Engineer: The target is the flagellar protein FliJ from Gammaproteobacteria: MAEHGALATLKDLAEKEVEDAARLLGEMRRGCQQAEEQLKMLIDYQNEYRNNLNSDMSAGITSNRWINYQQFIQTLEKAITQHRQQLNQWTQKVDIALNSWREKKQRLQAWQTLQERQSTAALLAENRLDQKKMDEFAQRAAMRKPE

The starting nanobody, numbered sequentially along its chain, is: EVQLVESGGGLVQAGDSLRLSCTASGRTSSIKAVAWFRQAPGKEREFVSVILWGLGVTDYADSVRGRFSISADSAKNTVYLQMNSLKPEDTAVYYCAVSLSRSKRPLWDLSAYDHWGQGTQVTVSS

Predicted complex (target, then binder):
């Protein structure tokens, strides 16, 4: 009886651990997706400004306009470098969270298997006892009907 | 539609500071960039500062670099322009503008922006 209560408690704890790990994994994936979108927007801005600069240089460009382009392109390059580092950190966080979820899931499956074995063994023992009681009942009923 | 309301303008003395606010309402989820422009009497509207929404990238006209600072509060859909060490040359109507999609025009060009505020007057006396 104490072993059945302890096993159920351990399984419930493992279920909570899987749920917590799944929630964290979802949070990490959302952060990673946001970081990817931000990096893409920065790269798109930089590419557009480089294309505009090339077009303006072909048509003739003032020194002030050229300086504006170069300064902003450099600002975007710094932001892109920083966001690549952030994306790498998010990718690592996702990997860690995914591995944690897998480990918690495996532990839960192990407890589920043990619980199923205990339940099956208890059911089989109860069925044998019930069959014994039914046999005893039928035997008593036959003895009460003497004639 | 996006609506823009500027506030914070006024009359100050040279060397003073002012903080302008631009609050966006309506269909604000598409805002990609928010900029400040200014127009002095008899002059063309000129670029002051821009912030790329959610990306932490800012840029400034050379005439205000180091004195003005642009920032955003996305929870309030508000952009601020902190103007320090004001000069009489900063006297102008200041306009807030938003770009709702990534523009093919440079962000210092008027044509990059889809919606404009009504403007707030900043007057800096000697």
């Amino acid at each position: 009886m104490a072993e059945h209560g302890a096993l159920a408690t351990l399984k419930d704890l493992a279920e909570k651990e899987v749920e917590d790990a799944a929630r964290l994994l979802g949070e990490m994936r959302r952060g990673c997706q946001q970081a990817e979108e931000q990096l893409k927007m920065l790269i798109d801005y930089q590419n557009e400004y480089r294309n505009n600069l090339n077009s303006d240089m072909s048509a003739g460009i003032t020194s002030n306009r050229w300086i504006n382009y170069q300064q902003f392109i450099q600002t975007l390059e710094k932001a892109i470098t920083q966001h690549r580092q952030q994306l790498n950190q998010w990718t690592q966080k996702v990997d860690i969270a995914l591995n944690s979820w897998r480990e918690k899931k495996q532990r839960l499956q192990a407890w589920q298997t043990l619980q199923e074995r205990q339940s099956t063994a208890a059911l089989l023992a109860e069925n044998r006892l019930d069959q014994k009681k039914m046999d005893e009942f039928a035997q008593r009923a036959a003895m009460r009907k003497p004639e | 539609e996006v609506q823009l309301v500027e506030s914070g303008g006024g009359l100050v003395q040279a060397g003073d500071s002012l903080r302008l606010s631009c609050t966006a309402s309506g269909r604000t989820s598409s805002i990609k960039a928010v900029a400040w422009f200014r127009q002095a009497p008899g002059k063309e509207r000129e670029f002051v500062s821009v912030i790329l929404w959610g990306l932490g990238v800012t840029d400034y006209a050379d005439s205000v670099r180091g004195r003005f600072s642009i920032s955003a509060d996305s929870a309030k859909n508000t952009v601020y322009l902190q103007m320090n060490s004001l000069k009489p040359e900063d006297t102008a109507v200041y306009y807030c503008a938003v770009s709702l999609s990534r523009s093919k025009r440079p962000l210092w060009d008027l044509s990059a922006y889809d919606h404009w505020g009504q403007g707030t007057q900043v007057t800096v006396s000697s």

Analyst: All structures and outcomes here are model predictions, and experiments might show something different.

Engineer: What does R105->H do in the nanobody's CDR3?

Analyst: It ranks better and becomes the parent sequence. Either residue only grazes the target's Y49, and binder V57 stops packing against target F72, so the contacts don't explain the gain.

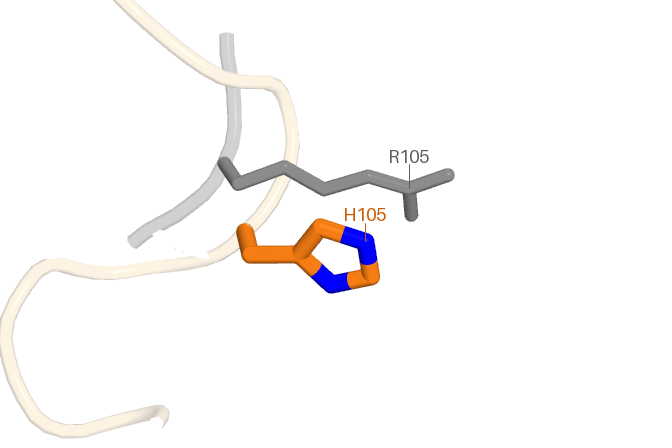
R105->H, with no target residue near enough to draw; close-ups show old side chains in gray, new ones in orange and target residues in blue. Throughout, dashed lines are the polar contacts of just the one model drawn; the text follows the consensus of the predictions, so the two can differ.

Engineer: How about D59->F + L107->Y?

Analyst: The modelled interaction gets stronger, and both mutations carry forward. In CDR2, D59 meets only target F72, whereas phenylalanine also covers N68 and Q71. In CDR3, tyrosine keeps the backbone hydrogen bond to target Y49 and trades packing on F72 for packing and a hydrogen bond with Y45. Rings plausibly suit this aromatic helical surface, though either mutation could be responsible.

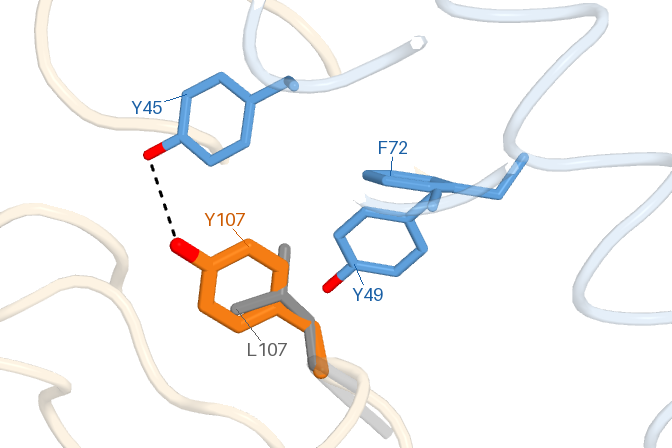
L107->Y beside target Y45, Y49 and F72.

Engineer: And V57->K in CDR2?

Analyst: That candidate ranks far worse. Valine lightly brushes target L42, T75, L76 and A79. With lysine there is no reliable pose to read, but a long, charged side chain probably fits poorly in such nonpolar surroundings.

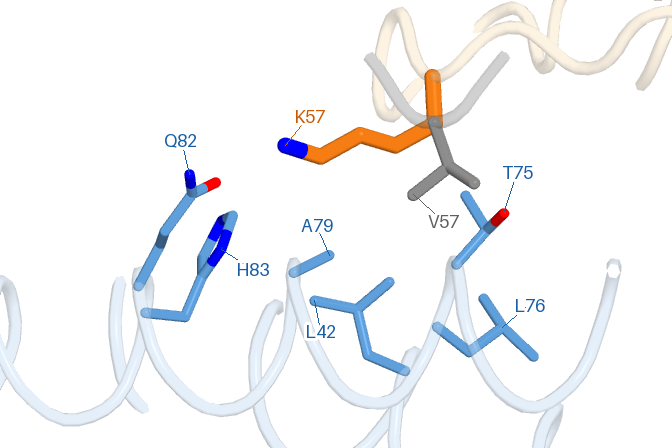
V57->K near target L42, T75, L76 and A79.

Engineer: What happens with K32->L + P106->K?

Analyst: It is predicted to bind worse. CDR1 position 32 hardly reaches target Y45 either way. Lysine at 106 retains proline's packing on target Y49 and Y69, adding a salt bridge to D56 and a hydrogen bond to Y69, but it sits near the target's positive R65. Repulsion or lost loop rigidity may outweigh the new bonds, and K32->L could contribute too.

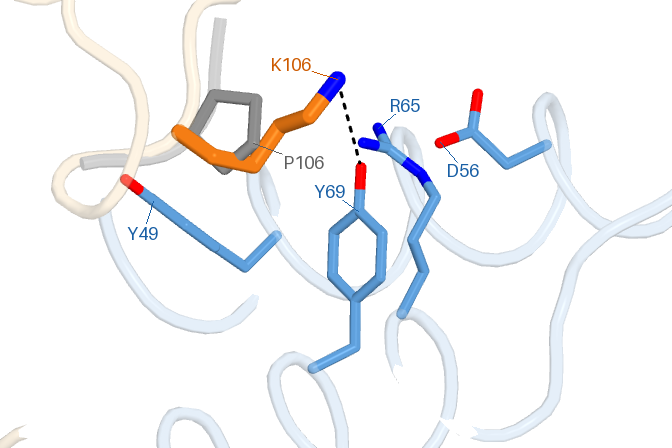
P106->K among target Y49, D56, R65 and Y69.

Engineer: Does L100->V + S111->G change anything?

Analyst: The ranking is about the same, so the parent sequence stays. Neither CDR3 position has a lasting contact with the target, before or after.

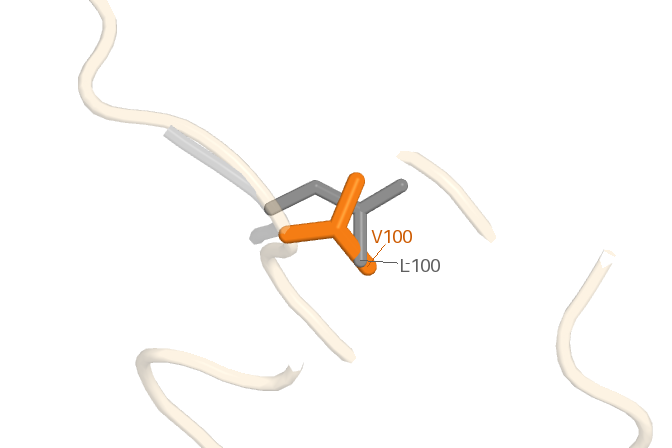
L100->V, with no target residue within drawing range.

Engineer: And S111->G alone?

Analyst: Predicted binding is essentially unchanged, and the mutation isn't kept. Position 111 remains out of contact, while binder Y107 picks up packing on target F72 to no evident benefit.

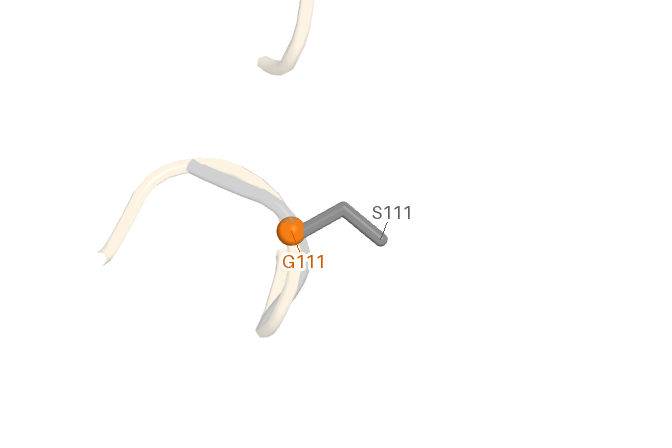
S111->G, with no target residue close enough to show.

Engineer: What about F59->D + K104->R?

Analyst: The modelled interaction gets much weaker. Aspartate keeps target F72 but gives up N68 and Q71. Binder Y107 shifts from target Y45 to F72, and binder W108 loses F72. Arginine at CDR3 position 104 makes a backbone hydrogen bond to target N52, which lysine only skims. Removing the ring may unsettle the aromatic cluster, although this pair can't separate the two effects.

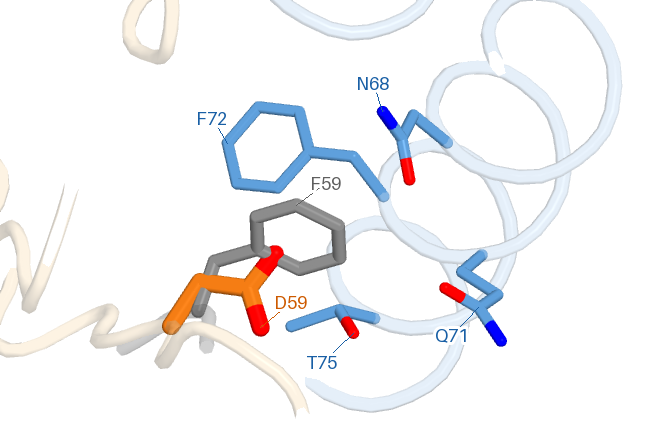
F59->D opposite target N68, Q71, F72 and T75.

Engineer: How does S103->G + W108->Y fare in CDR3?

Analyst: It ranks far worse. Tryptophan spans target Y49, N68, Y69 and F72, while tyrosine holds only N68. Position 103 swaps a faint touch on target E48 for a backbone hydrogen bond to N52. I suspect the smaller ring can't fill the site, though glycine may also loosen the loop.

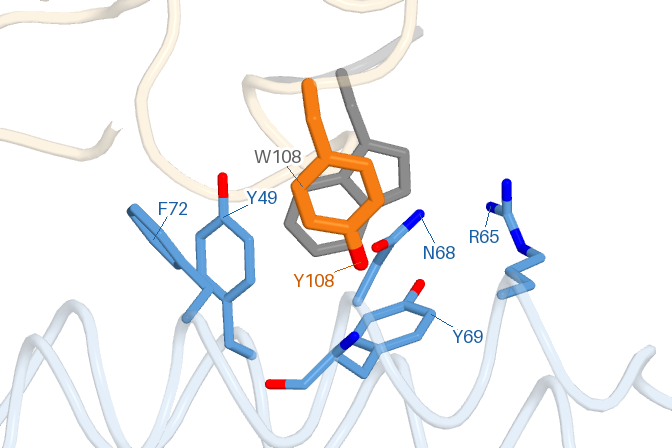
W108->Y amid target Y49, N68, Y69 and F72.

Engineer: And K104->L + D109->E?

Analyst: This candidate comes out level, and the parent sequence stands. Leucine, like lysine, just grazes target N52. Glutamate preserves aspartate's salt bridge to target R65, so either acid seems able to serve. Binder P106 loses its packing on target Y49.

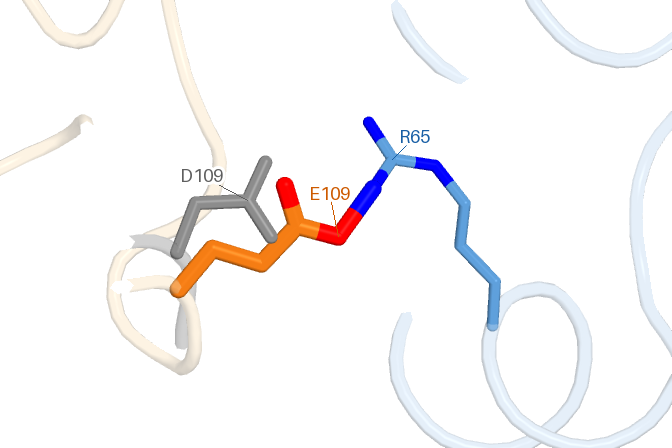
D109->E facing target R65.

Engineer: What comes of W108->Y + D109->G?

Analyst: It is predicted to bind far worse. Tyrosine again retains only target N68, and glycine removes the salt bridge to target R65. Two large drops now share W108->Y, which points toward the tryptophan, but neither isolates it.

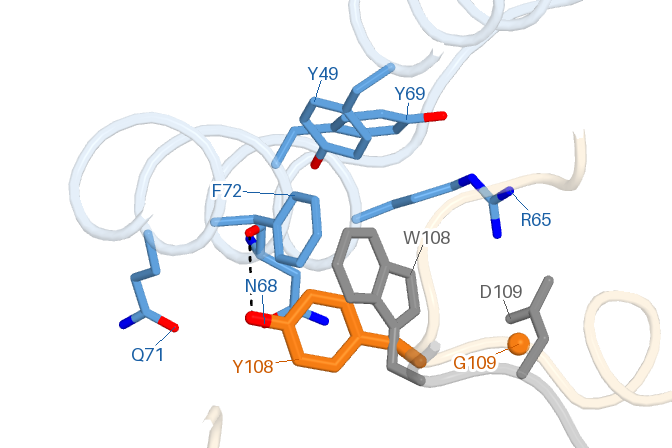
W108->Y + D109->G with target Y49, R65, N68, Y69 and F72.

Engineer: What does F59->Y give?

Analyst: It ranks about the same, so phenylalanine stays. Tyrosine packs on the same target residues, N68, Q71 and F72, and adds hydrogen bonds to N68 and Q71. Those bonds may merely replace ones to water, leaving the ring as the useful part.

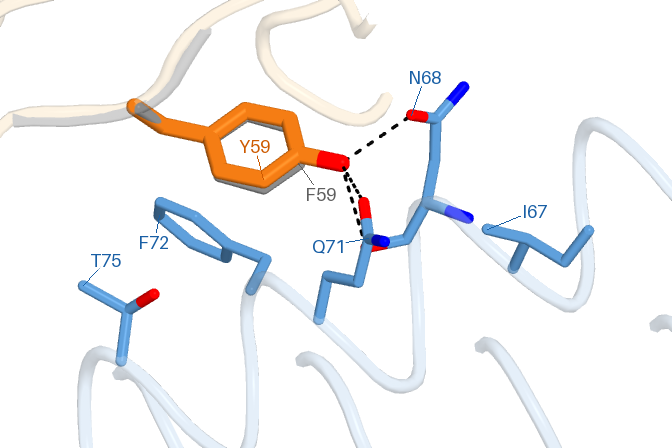
F59->Y against target N68, Q71 and F72.

Engineer: How about L52->A + Y107->F?

Analyst: The modelled interaction holds roughly steady, and neither mutation is adopted. Alanine in CDR2 loses leucine's packing on target Y45. Phenylalanine can't form the hydroxyl's hydrogen bond to Y45, but it packs on Y45, Y49 and F72 and keeps the backbone bond to Y49. Both lost contacts look dispensable here, unless the mutations offset each other.

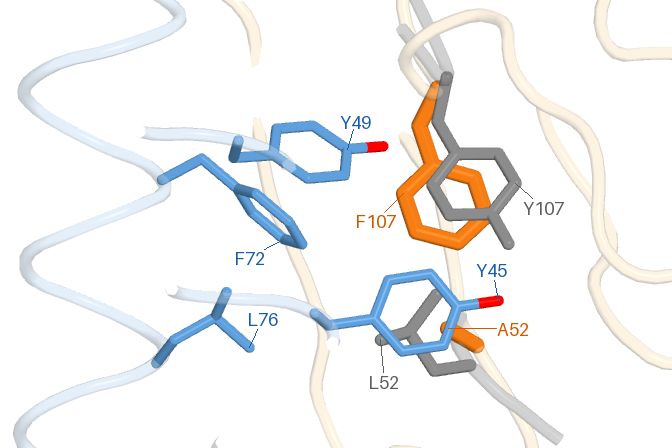
L52->A + Y107->F near target Y45, Y49, F72 and L76.

Engineer: And L55->E in CDR2?

Analyst: Predicted binding gets worse. Leucine lies across target Q38, M41, L42 and Y45, whereas glutamate keeps only M41 and L42. An acid with no positive partner is probably costly on this largely hydrophobic patch.

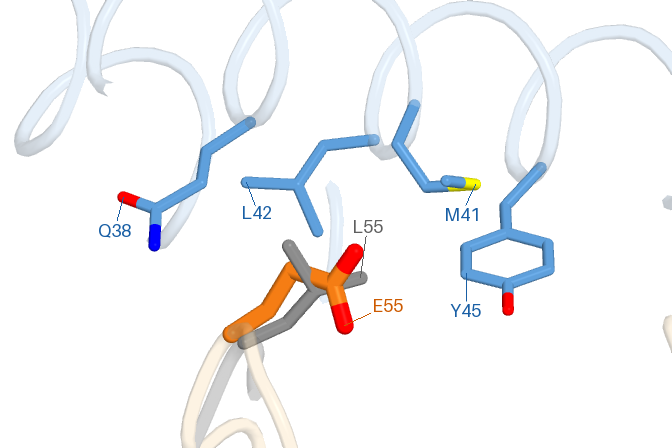
L55->E beside target Q38, M41, L42 and Y45.

Engineer: What is the result for G54->T + W108->V?

Analyst: The candidate ranks far worse. Threonine in CDR2 loses glycine's backbone hydrogen bond to target Q38. Valine only brushes target Y49, abandoning the tryptophan's broad packing. That fits a need for bulk at 108, though losing glycine may also strain CDR2.

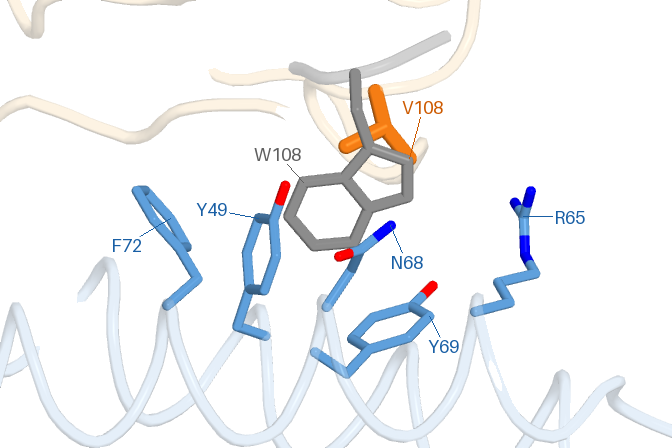
W108->V with target Y49, N68, Y69 and F72.

Engineer: What about D109->E + S111->G?

Analyst: This one is predicted to bind better and becomes the parent sequence. The salt bridge to target R65 persists, position 111 stays out of contact, and binder L52 gains packing on target F72. S111->G alone is neutral, as is D109->E alongside K104->L. A longer acid and a more flexible backbone may work together, but the contacts don't settle it.

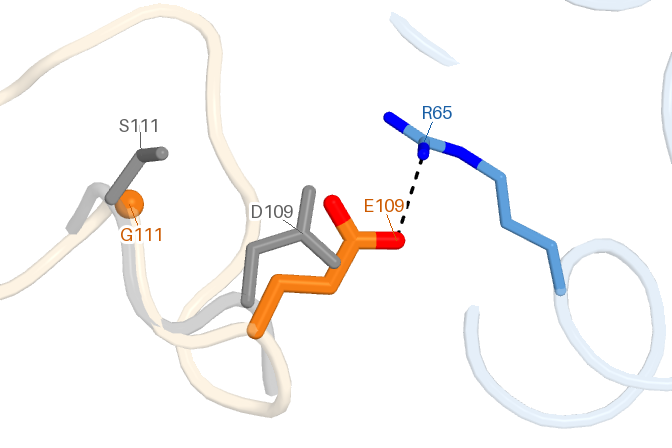
D109->E + S111->G with target R65.

Engineer: How does L55->F + K104->R compare?

Analyst: The modelled interaction gets weaker. Phenylalanine covers the same four target residues as leucine, so its bulk adds no partners. Arginine gains a salt bridge to target D56 but comes close to the target's R65, which lysine only grazes. That echoes the charge conflict with P106->K, although either mutation could cause the drop.

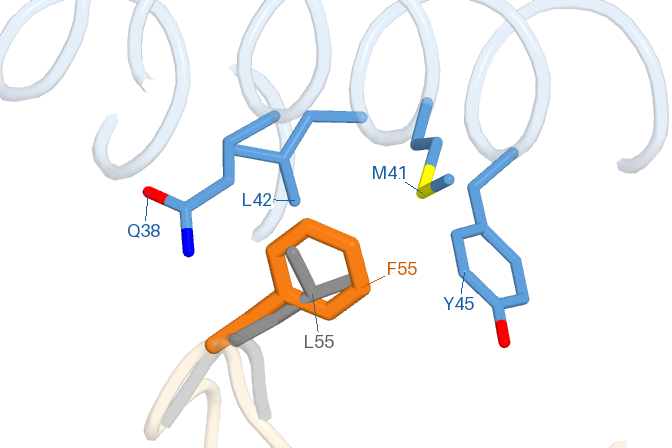
L55->F over target Q38, M41, L42 and Y45.

Engineer: And L52->F + Y107->F?

Analyst: It ranks worse. Position 52 still packs on target Y45 and F72. Position 107 loses both its hydrogen bond and its packing with Y45, settling on Y49 and F72, while binder W108 loses F72. Since Y107->F is tolerated with alanine at 52 in the earlier parent sequence, crowding by the extra ring is a plausible cause.

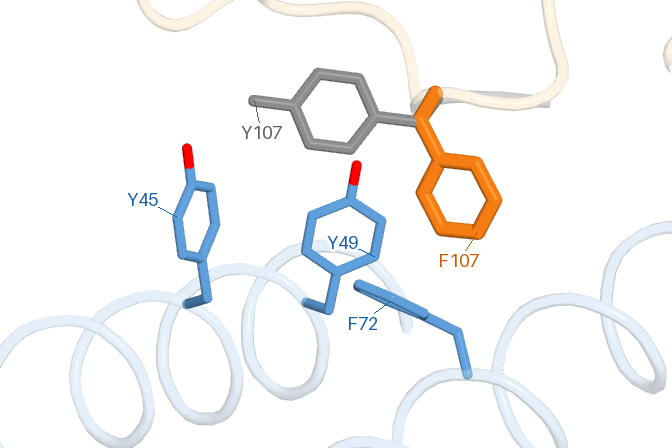
Y107->F among target Y45, Y49 and F72.

Engineer: What does F59->S do?

Analyst: It is predicted to bind worse. Serine keeps target F72 but loses Q71, and binder Y107 loses its hydrogen bond to target Y45. Together with the aspartate and tyrosine results, this single mutation suggests that position 59 needs a ring.

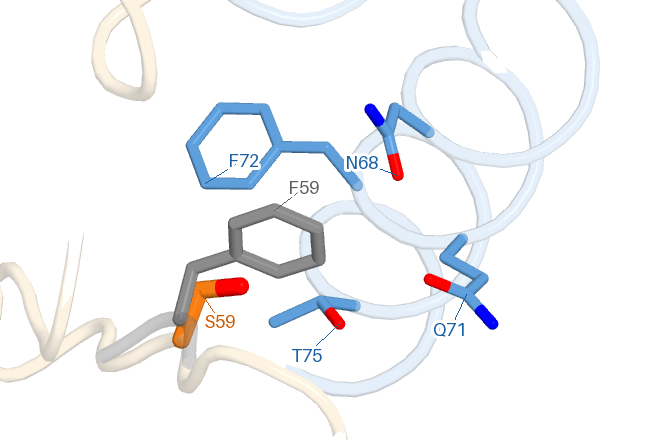
F59->S opposite target N68, Q71, F72 and T75.

Engineer: Which candidate is best overall?

Analyst: The one carrying D59->F + R105->H + L107->Y + D109->E + S111->G. It ranks far better than the start, with a confidently predicted interface: EVQLVESGGGLVQAGDSLRLSCTASGRTSSIKAVAWFRQAPGKEREFVSVILWGLGVTFYADSVRGRFSISADSAKNTVYLQMNSLKPEDTAVYYCAVSLSRSKHPYWELGAYDHWGQGTQVTVSS

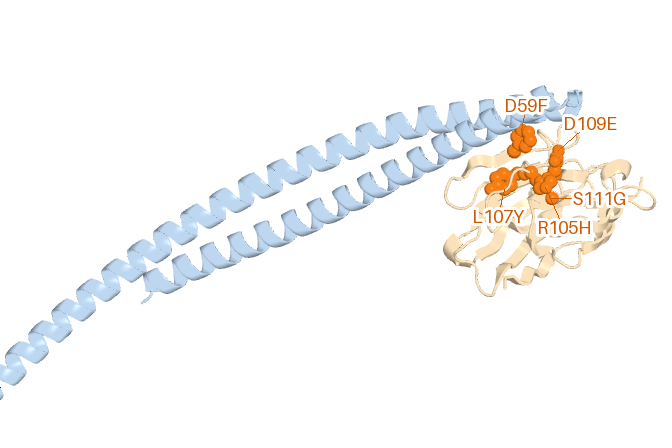
The final complex, with the target in pale blue, the binder in pale orange and side chains that differ from the start as orange spheres.

Engineer: So what does this target want from a binder?

Analyst: The predictions favor aromatic packing on the helical face around target Y45, Y49, Y69 and F72. On the binder, that means tryptophan at 108, phenylalanine or tyrosine at 59, and a ring at 107, where tyrosine can hydrogen bond to target Y45. Binder P106 packs alongside them.

In CDR2, they favor leucine at 55 on the target's M41 and L42, glycine at 54 with its backbone bond to Q38, and modest nonpolar residues at 52 and 57. Salt bridges complete the interface, from binder R102 to target E48 and from binder E109, accompanied by G111, to target R65.

They disfavor charge at binder 55 or 57 and a small polar residue at 59. With less certainty, because the evidence comes from paired mutations, they also disfavor shrinking 108, enlarging 52 or 55, and bringing positive charge closer to the target's R65.